The binder covers a run of strands on N-alpha-acetyltransferase 50, together with the loops and helices beside them. This surface offers hydrophobic side chains, charged groups and exposed backbone.

Target sequence: MKGSRIELGDVTPHNIKQLKRLNQVIFPVSYNDKFYKDVLEVGELAKLAYFNDIAVGAVCCRVDHSQNQKRLYIMTLGCLAPYRRLGIGTKMLNHVLNICEKDGTFDNIY

Starting nanobody (VHH): EVQLVESGGGVVQPGGSLRLSCAASGFTFSSYRDSWVRQAPGKGPEWVSSIFPLSDATLYADSVKGRFTISRDNSKNTLYLQMNSLRPEDTALYYCAKEEPGYEPKFYSSQGTLVTVSS

In silico complex, binder last:
């Protein structure tokens, strides 16, 4: 028997509706079309999280450029309530932090 | 009216412990990201720790990892920072911040409570 498996996957035009439905369940507010258009353009700074191949969480970030600073802003980070406390949120968070570390050009993360 | 009121600061010897509290009123913040930030004398703000309640992810600055623990109690609308093994370098004004998740976040911060670690 395989143990439990947490995997991160890309956000693509094929699965953006899945991300939208997931965010609608997780978060108390709905995000507009601009939010999801921008999410499709950030590459590895947006991810779906899968628990045993079921999409259960997501992280969505944006890159802010202001006052000669490049900052990562984590707009949403969450997972379905039954799947919390399993390390999924931490895995998503560590992923985006590792991207910023490898990039080396970010001044802040928030 | 939204208010954030922190407490639990004070003077402690190196190696000691303190527990900071940040009580919120005027709005329910169960989905908001919570953070502790500190500002040492003559320095700029330094992020300490955050908790993302809709995933239960927690994050700590390297300087406090293993010594500080962030937690929250939604029934009391209160955020906590347990600080152990305190060092003189932890001396600072500590304040809490709450941030709505989303595109253009509303941000609320407290005025701060002073923590002094000295022998």
């Amino acid at each position: 028997m395989k143990g439990s498996r947490i995997e991160l996957g890309d956000v693509t035009p094929h699965n953006i509706k899945q991300l939208k439905r997931l965010n609608q369940v997780i978060f108390p507010v709905s995000y507009n079309d601009k939010f999801y258009k921008d999410v499709l353009e950030v590459g590895e700074l947006a991810k779906l999280a899968y628990f045993n191949d079921i999409a259960v969480g997501a992280v969505c970030c944006r890159v802010d450029h202001s006052q000669n600073q490049k900052r990562l802003y984590i707009m949403t980070l969450g997972c379905l309530a039954p799947y919390r406390r399993l390390g999924i949120g931490t895995k998503m968070l560590n992923h985006v932090l590792n991207i910023c570390e490898k990039d080396g050009t970010f001044d802040n993360i928030y | 009216e939204v208010q954030l009121v922190e407490s639990g600061g004070g003077v402690v010897q190196p190696g000691g412990s303190l527990r900071l509290s940040c009580a919120a009123s005027g709005f329910t913040f169960s989905s908001y990201r919570d953070s502790w930030v500190r500002q040492a004398p003559g320095k700029g703000p330094e992020w300490v720790s955050s908790i993302f309640p809709l995933s239960d992810a927690t994050l700590y600055a390297d300087s406090v990892k293993g010594r500080f623990t962030i937690s929250r109690d939604n029934s009391k609308n209160t955020l906590y920072l347990q600080m152990n093994s305190l060092r003189p370098e932890d001396t600072a004004l500590y304040y809490c911040a709450k941030e709505e998740p989303g595109y253009e976040p509303k941000f609320y911060s407290s005025q701060g409570t002073l923590v002094t670690v000295s022998s």

All structures and outcomes here are computed predictions that no experiment has verified. Residues are numbered sequentially along each chain, not by an antibody scheme. Mutations are always in the binder, and each trial is compared with the parent, the best design so far. Mutations carry forward only when a variant becomes the parent.

Trial 1. Does L54Y compromise recognition of the target?

Prediction: No, recognition is essentially unaffected. Like leucine, tyrosine rests against target Ile26, Phe27 and Arg84, and its backbone hydrogen-bonds to Cys79 and Arg84. It also reaches target Pro28, but binder Ser31 loses that contact.

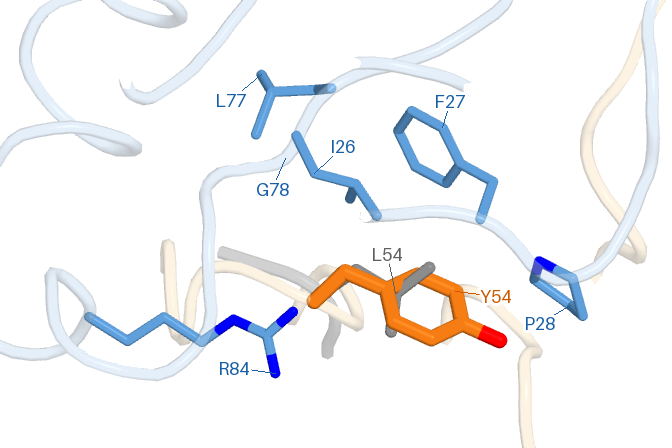
L54Y beside target Ile26, Phe27, Pro28 and Arg84, with the old side chain gray, the new one orange and target residues blue. Only one of the repeated predictions is pictured each time, with dashes for its possible hydrogen bonds; a bond that most other predictions lack is treated as absent in the text.

Trial 2. Does binding survive L54F intact?

Prediction: Yes, intact. Phenylalanine also keeps leucine's contacts and adds target Pro28. This site apparently has room for a ring without rewarding it.

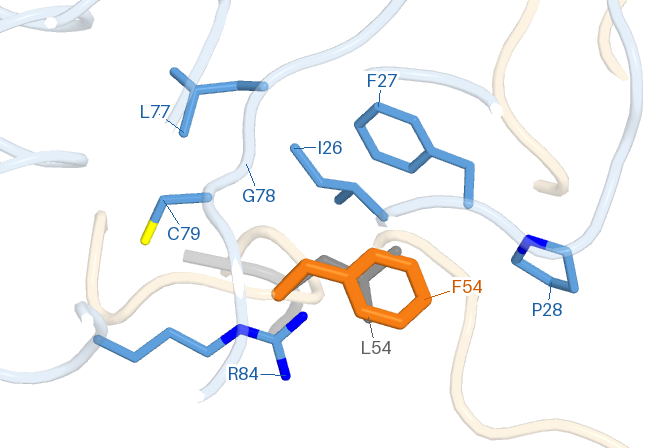
L54F beside target Ile26, Phe27 and Pro28.

Trial 3. Which binds more tightly, the P105E variant or the parent?

Prediction: Neither; they look equivalent. Proline lies against target Tyr73, whereas glutamate finds no lasting partner, suggesting that this contact contributes little.

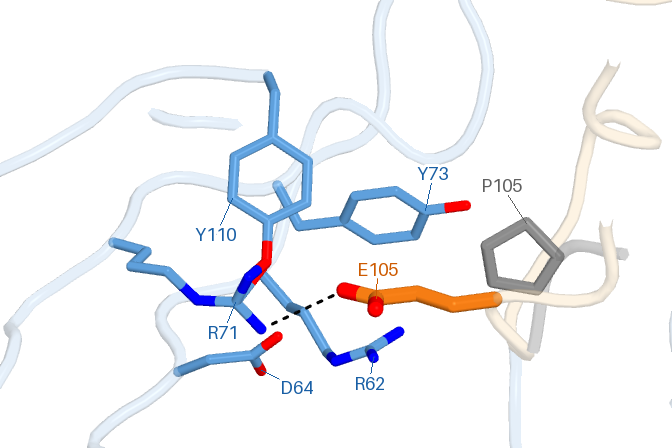
P105E near target Arg71 and Tyr73.

Trial 4. If F52V+L54W+Y103I were made, would binding suffer?

Prediction: Yes, severely. In the parent, Phe52 covers target Ile74 and Leu77, Leu54 meets target Ile26 and Phe27, and Tyr103 hydrogen-bonds to target Lys34 and Asp38. The variant cannot be placed reliably, and no single mutation can be blamed.

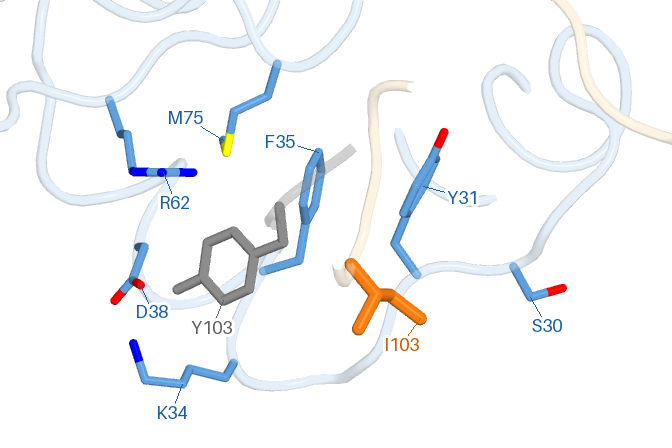
Y103I overlaid on the parent's pose, near target Lys34, Phe35 and Asp38.

Trial 5. Does Y103N compromise recognition?

Prediction: No, recognition improves. Tyrosine's contacts with target Lys34, Phe35, Asp38, Arg62 and Met75 disappear. Asparagine instead settles against target Tyr31 and Asn32, hydrogen-bonding to the Ser30 and Asn32 backbone and the Asn32 side chain. A short amide seems to suit this loop, even though binder Gly102 loses its backbone bond to target Met75. This variant becomes the parent.

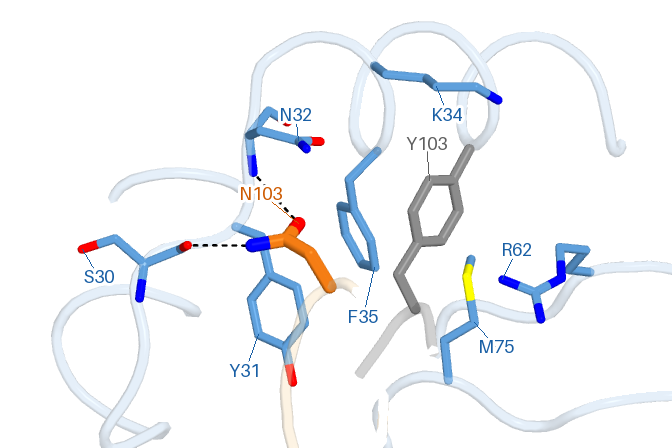
Y103N beside target Ser30, Tyr31 and Asn32.

Trial 6. Does binding survive Y32L+S55A+D56Y intact?

Prediction: Yes, and it improves. Binder Leu32 reaches target Phe27, where tyrosine had no stable contact. Binder Ala55 still touches target Leu77 but gives up serine's hydrogen bond to it. Aspartate at 56 touched only target Arg84 in this parent; tyrosine lies against Arg84 and Arg85 and hydrogen-bonds to the latter. Aromatic rings often pair well with arginine, but credit cannot be divided. All three mutations enter the parent.

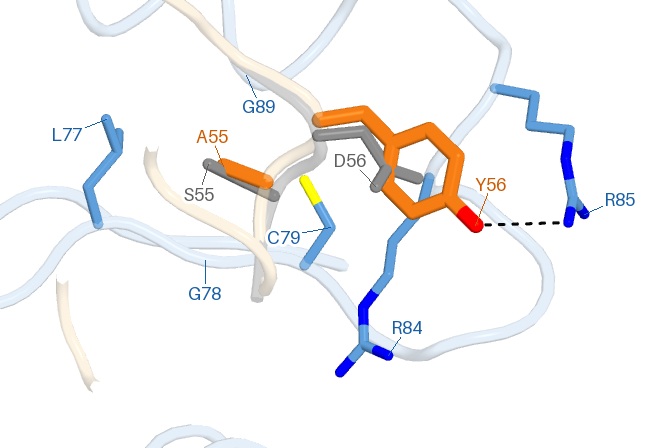
S55A+D56Y beside target Leu77, Arg84 and Arg85.

Trial 7. Which binds more tightly, the L59N variant or the parent?

Prediction: The L59N variant, which becomes the parent. Leucine leans on the target helix at Leu93 and Leu97, which asparagine only grazes. Meanwhile, binder Phe52 gains target Leu93, and binder Leu32 shifts from target Phe27 to Thr76. The neighbours may settle better, but the contacts do not clearly explain the gain.

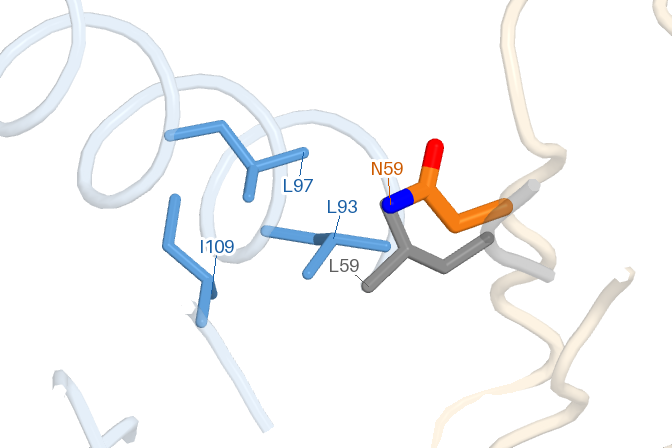
L59N near target Leu93 and Leu97.

Trial 8. If F29D+A55V+T58N were made, would binding suffer?

Prediction: Yes, it would. Aspartate loses phenylalanine's contact with target Pro28, valine extends alanine's contacts to target Cys79 and Gly89, and position 58 stays marginal. Binder Tyr56 also loses its hydrogen bond to target Arg85. Lost hydrophobic packing or crowding could be responsible.

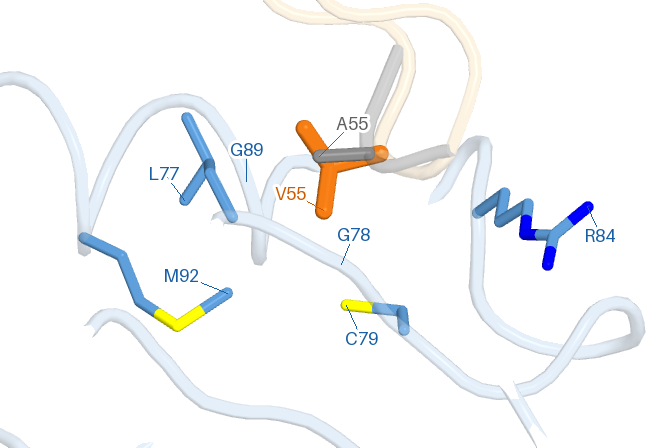
A55V among target Leu77, Gly78, Cys79 and Gly89.

Trial 9. Does R33S compromise recognition?

Prediction: Yes, severely. Arginine hydrogen-bonds to the backbone of target Ile74, and with serine no dependable binding arrangement emerges. Serine is probably too short to reach that strand.

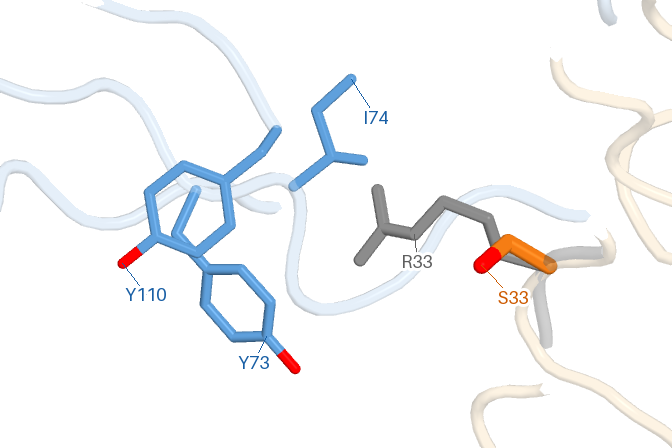
R33S overlaid on the parent's pose, near target Tyr73, Ile74 and Tyr110.

Trial 10. Does binding survive G102Y intact?

Prediction: No, it weakens greatly. Glycine's backbone hydrogen-bonds to target Tyr31, which the new tyrosine merely brushes. Binder Asn103 also loses a hydrogen bond to target Asn32. The binder loop may depend on glycine's small size or flexibility.

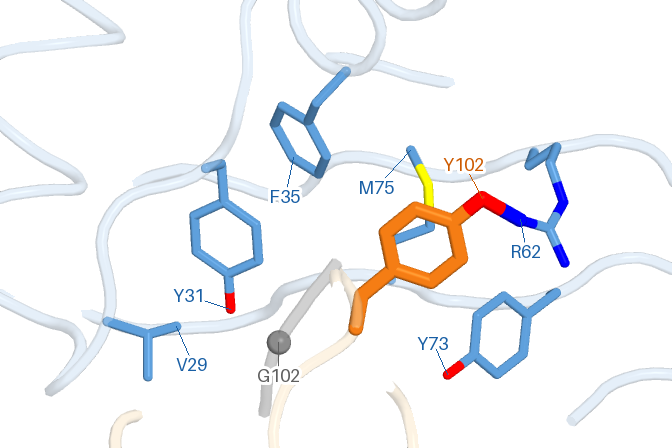
G102Y near target Val29, Tyr31 and Phe35.

Trial 11. Which binds more tightly, the L32I+A55I+N103G variant or the parent?

Prediction: The parent, by far. Its three residues engage target Thr76, Leu77 and Gly78, and the Ser30 to Asn32 loop, whereas the variant has no trustworthy placement. Losing the amide or adding branched bulk could each hurt, but their effects are not separated.

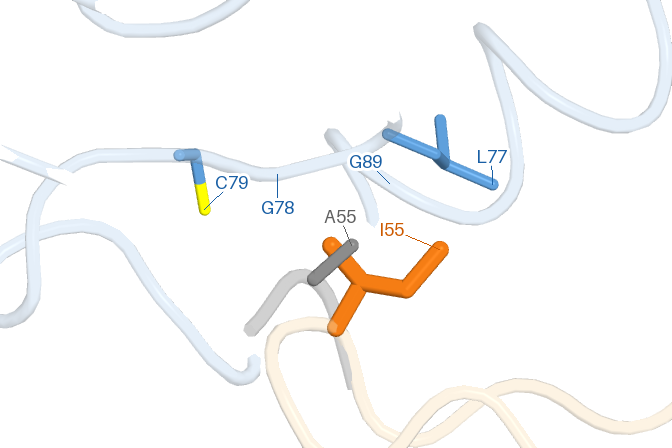
A55I beside target Leu77, Gly78 and Cys79.

Trial 12. If G102L were made, would binding suffer?

Prediction: Yes, it would. Leucine skims target Val29 and Tyr31, and the backbone bond to Tyr31 disappears, as does binder Tyr56's bond to target Arg85. The added side chain seems to offer little in return.

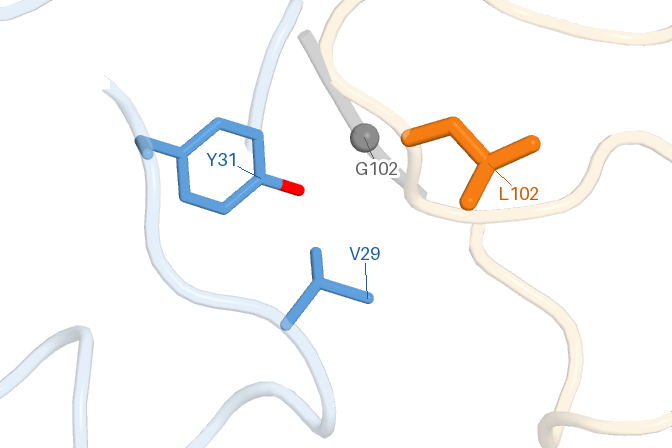
G102L near target Val29 and Tyr31.

Trial 13. Does F52Y compromise recognition?

Prediction: No, recognition holds steady. Either ring covers target Ile74, Leu77 and Leu93, so this hydrophobic patch appears indifferent to the added hydroxyl. The parent keeps phenylalanine.

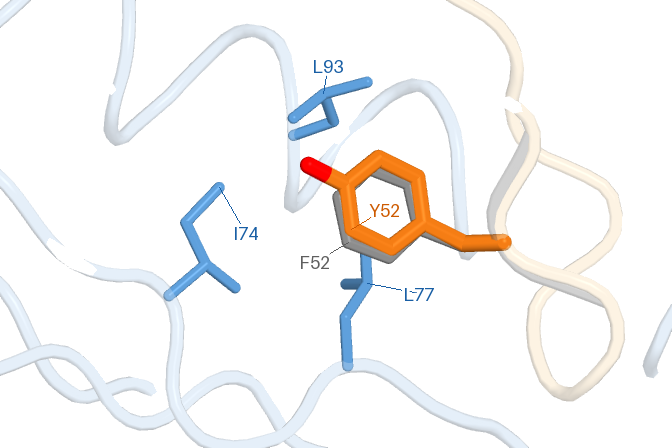
F52Y against target Ile74, Leu77 and Leu93.

Trial 14. Does binding survive L54I intact?

Prediction: No, it weakens. Isoleucine keeps target Phe27 but loses the packing against Ile26 and Arg84 and the backbone bond with Cys79. Since the larger tyrosine and phenylalanine are tolerated, branching next to the backbone is a likelier problem than size.

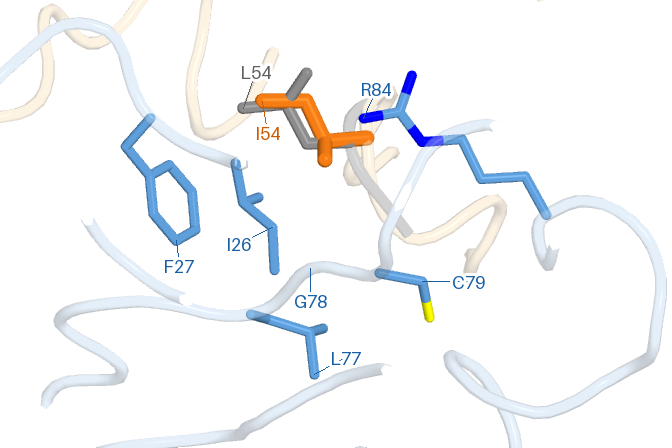
L54I beside target Ile26, Phe27, Cys79 and Arg84.

Trial 15. Which binds more tightly, the P105W variant or the parent?

Prediction: The parent does. Proline and tryptophan both rest on target Tyr73, so the contacts leave the difference unexplained.

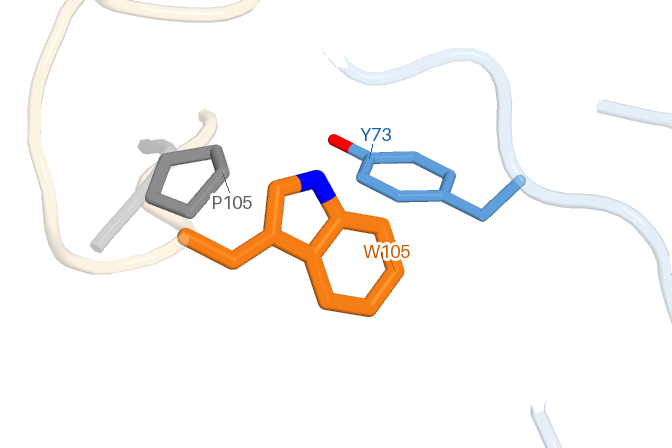
P105W beside target Tyr73.

Trial 16. If G102F were made, would binding suffer?

Prediction: Yes, it would. Phenylalanine gains contact with target Val29, but the backbone bond to target Tyr31 goes, along with a bond from binder Asn103 to target Asn32. New packing apparently cannot replace these hydrogen bonds.

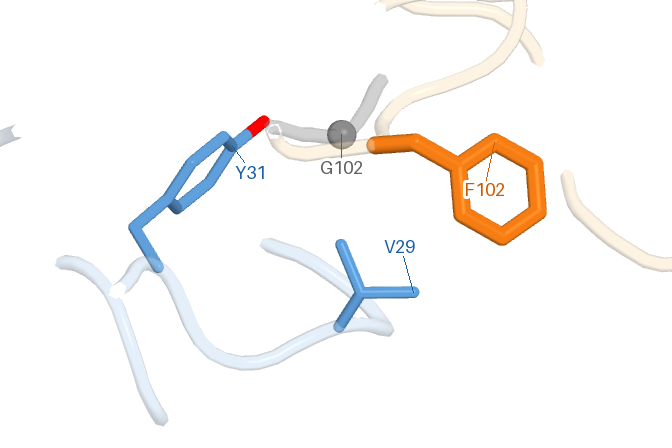
G102F near target Val29 and Tyr31.

Trial 17. Does F52Y+A57V+G102A compromise recognition?

Prediction: Yes, it does. The ring at 52 loses target Leu93, valine adds target Thr90 to alanine's contacts with Gly89 and Leu93, and position 102 loses its bond to target Tyr31. F52Y alone is neutral and other replacements of glycine hurt, so G102A is a plausible cause, though A57V may contribute.

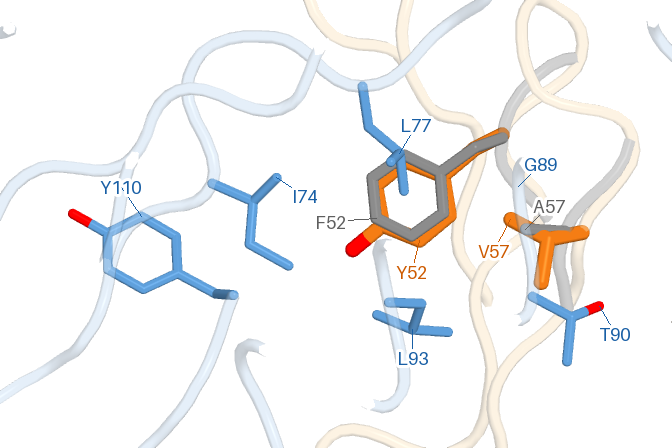
F52Y+A57V near target Ile74, Leu77, Thr90 and Leu93.

Trial 18. Does binding survive R33W intact?

Prediction: No, it weakens greatly. Tryptophan lies against target Tyr73 and Tyr110 but lacks arginine's bond to the Ile74 backbone. Taken with the serine result, this suggests a need for a long, flexible hydrogen-bond donor.

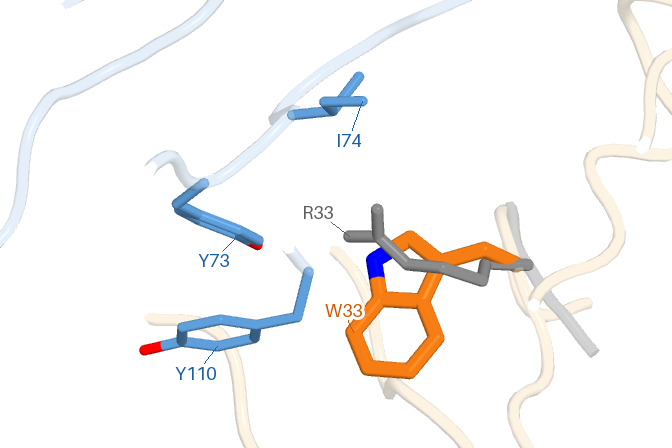
R33W beside target Tyr73, Ile74 and Tyr110.

Trial 19. Which binds more tightly, the F107V variant or the parent?

Prediction: Neither; they look equivalent, and the parent stays. Phenylalanine only grazes target Tyr73 and valine makes no lasting contact, as fits a peripheral position.

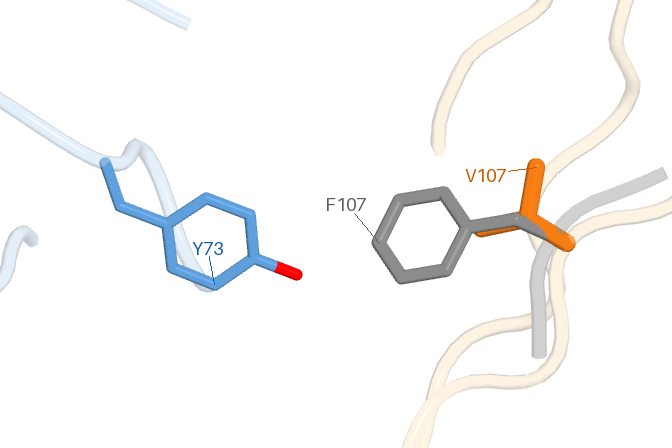
F107V near target Tyr73.

The best design overall comes from trial 7. It carries Y32L+S55A+D56Y+L59N+Y103N and is predicted to bind far better than the starting nanobody.

Final sequence: EVQLVESGGGVVQPGGSLRLSCAASGFTFSSLRDSWVRQAPGKGPEWVSSIFPLAYATNYADSVKGRFTISRDNSKNTLYLQMNSLRPEDTALYYCAKEEPGNEPKFYSSQGTLVTVSS

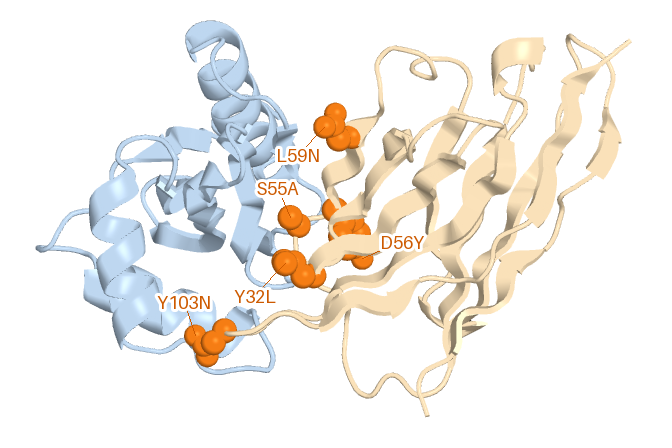
The final complex, with the target pale blue, the binder pale orange and side chains that differ from the start as orange spheres.

The predictions favor a binder that combines hydrogen bonds to the target's backbone with well-fitted hydrophobic packing. On the polar side, they favor arginine at 33 reaching target Ile74, a short amide at 103 for the target's Ser30 to Asn32 loop, and glycine at 102, whose backbone bonds to target Tyr31. Binder Glu99 also hydrogen-bonds to target Tyr73, but its importance is untested.

For packing, they favor an aromatic ring at 52 over target Ile74, Leu77 and Leu93, and leucine, phenylalanine or tyrosine at 54, preserving the backbone bond with target Cys79. Binder Leu32, Ala55 and Tyr56 are supported as a group, and asparagine is preferred to leucine at 59.

The changes to avoid, on these predictions, are replacing binder Arg33 or Gly102, or placing isoleucine at 54 or tryptophan at 105. Branched residues at 55 are also suspect, though they appear only alongside other mutations. Extra bulk is a poor trade on this surface when it costs a hydrogen bond involving the backbone.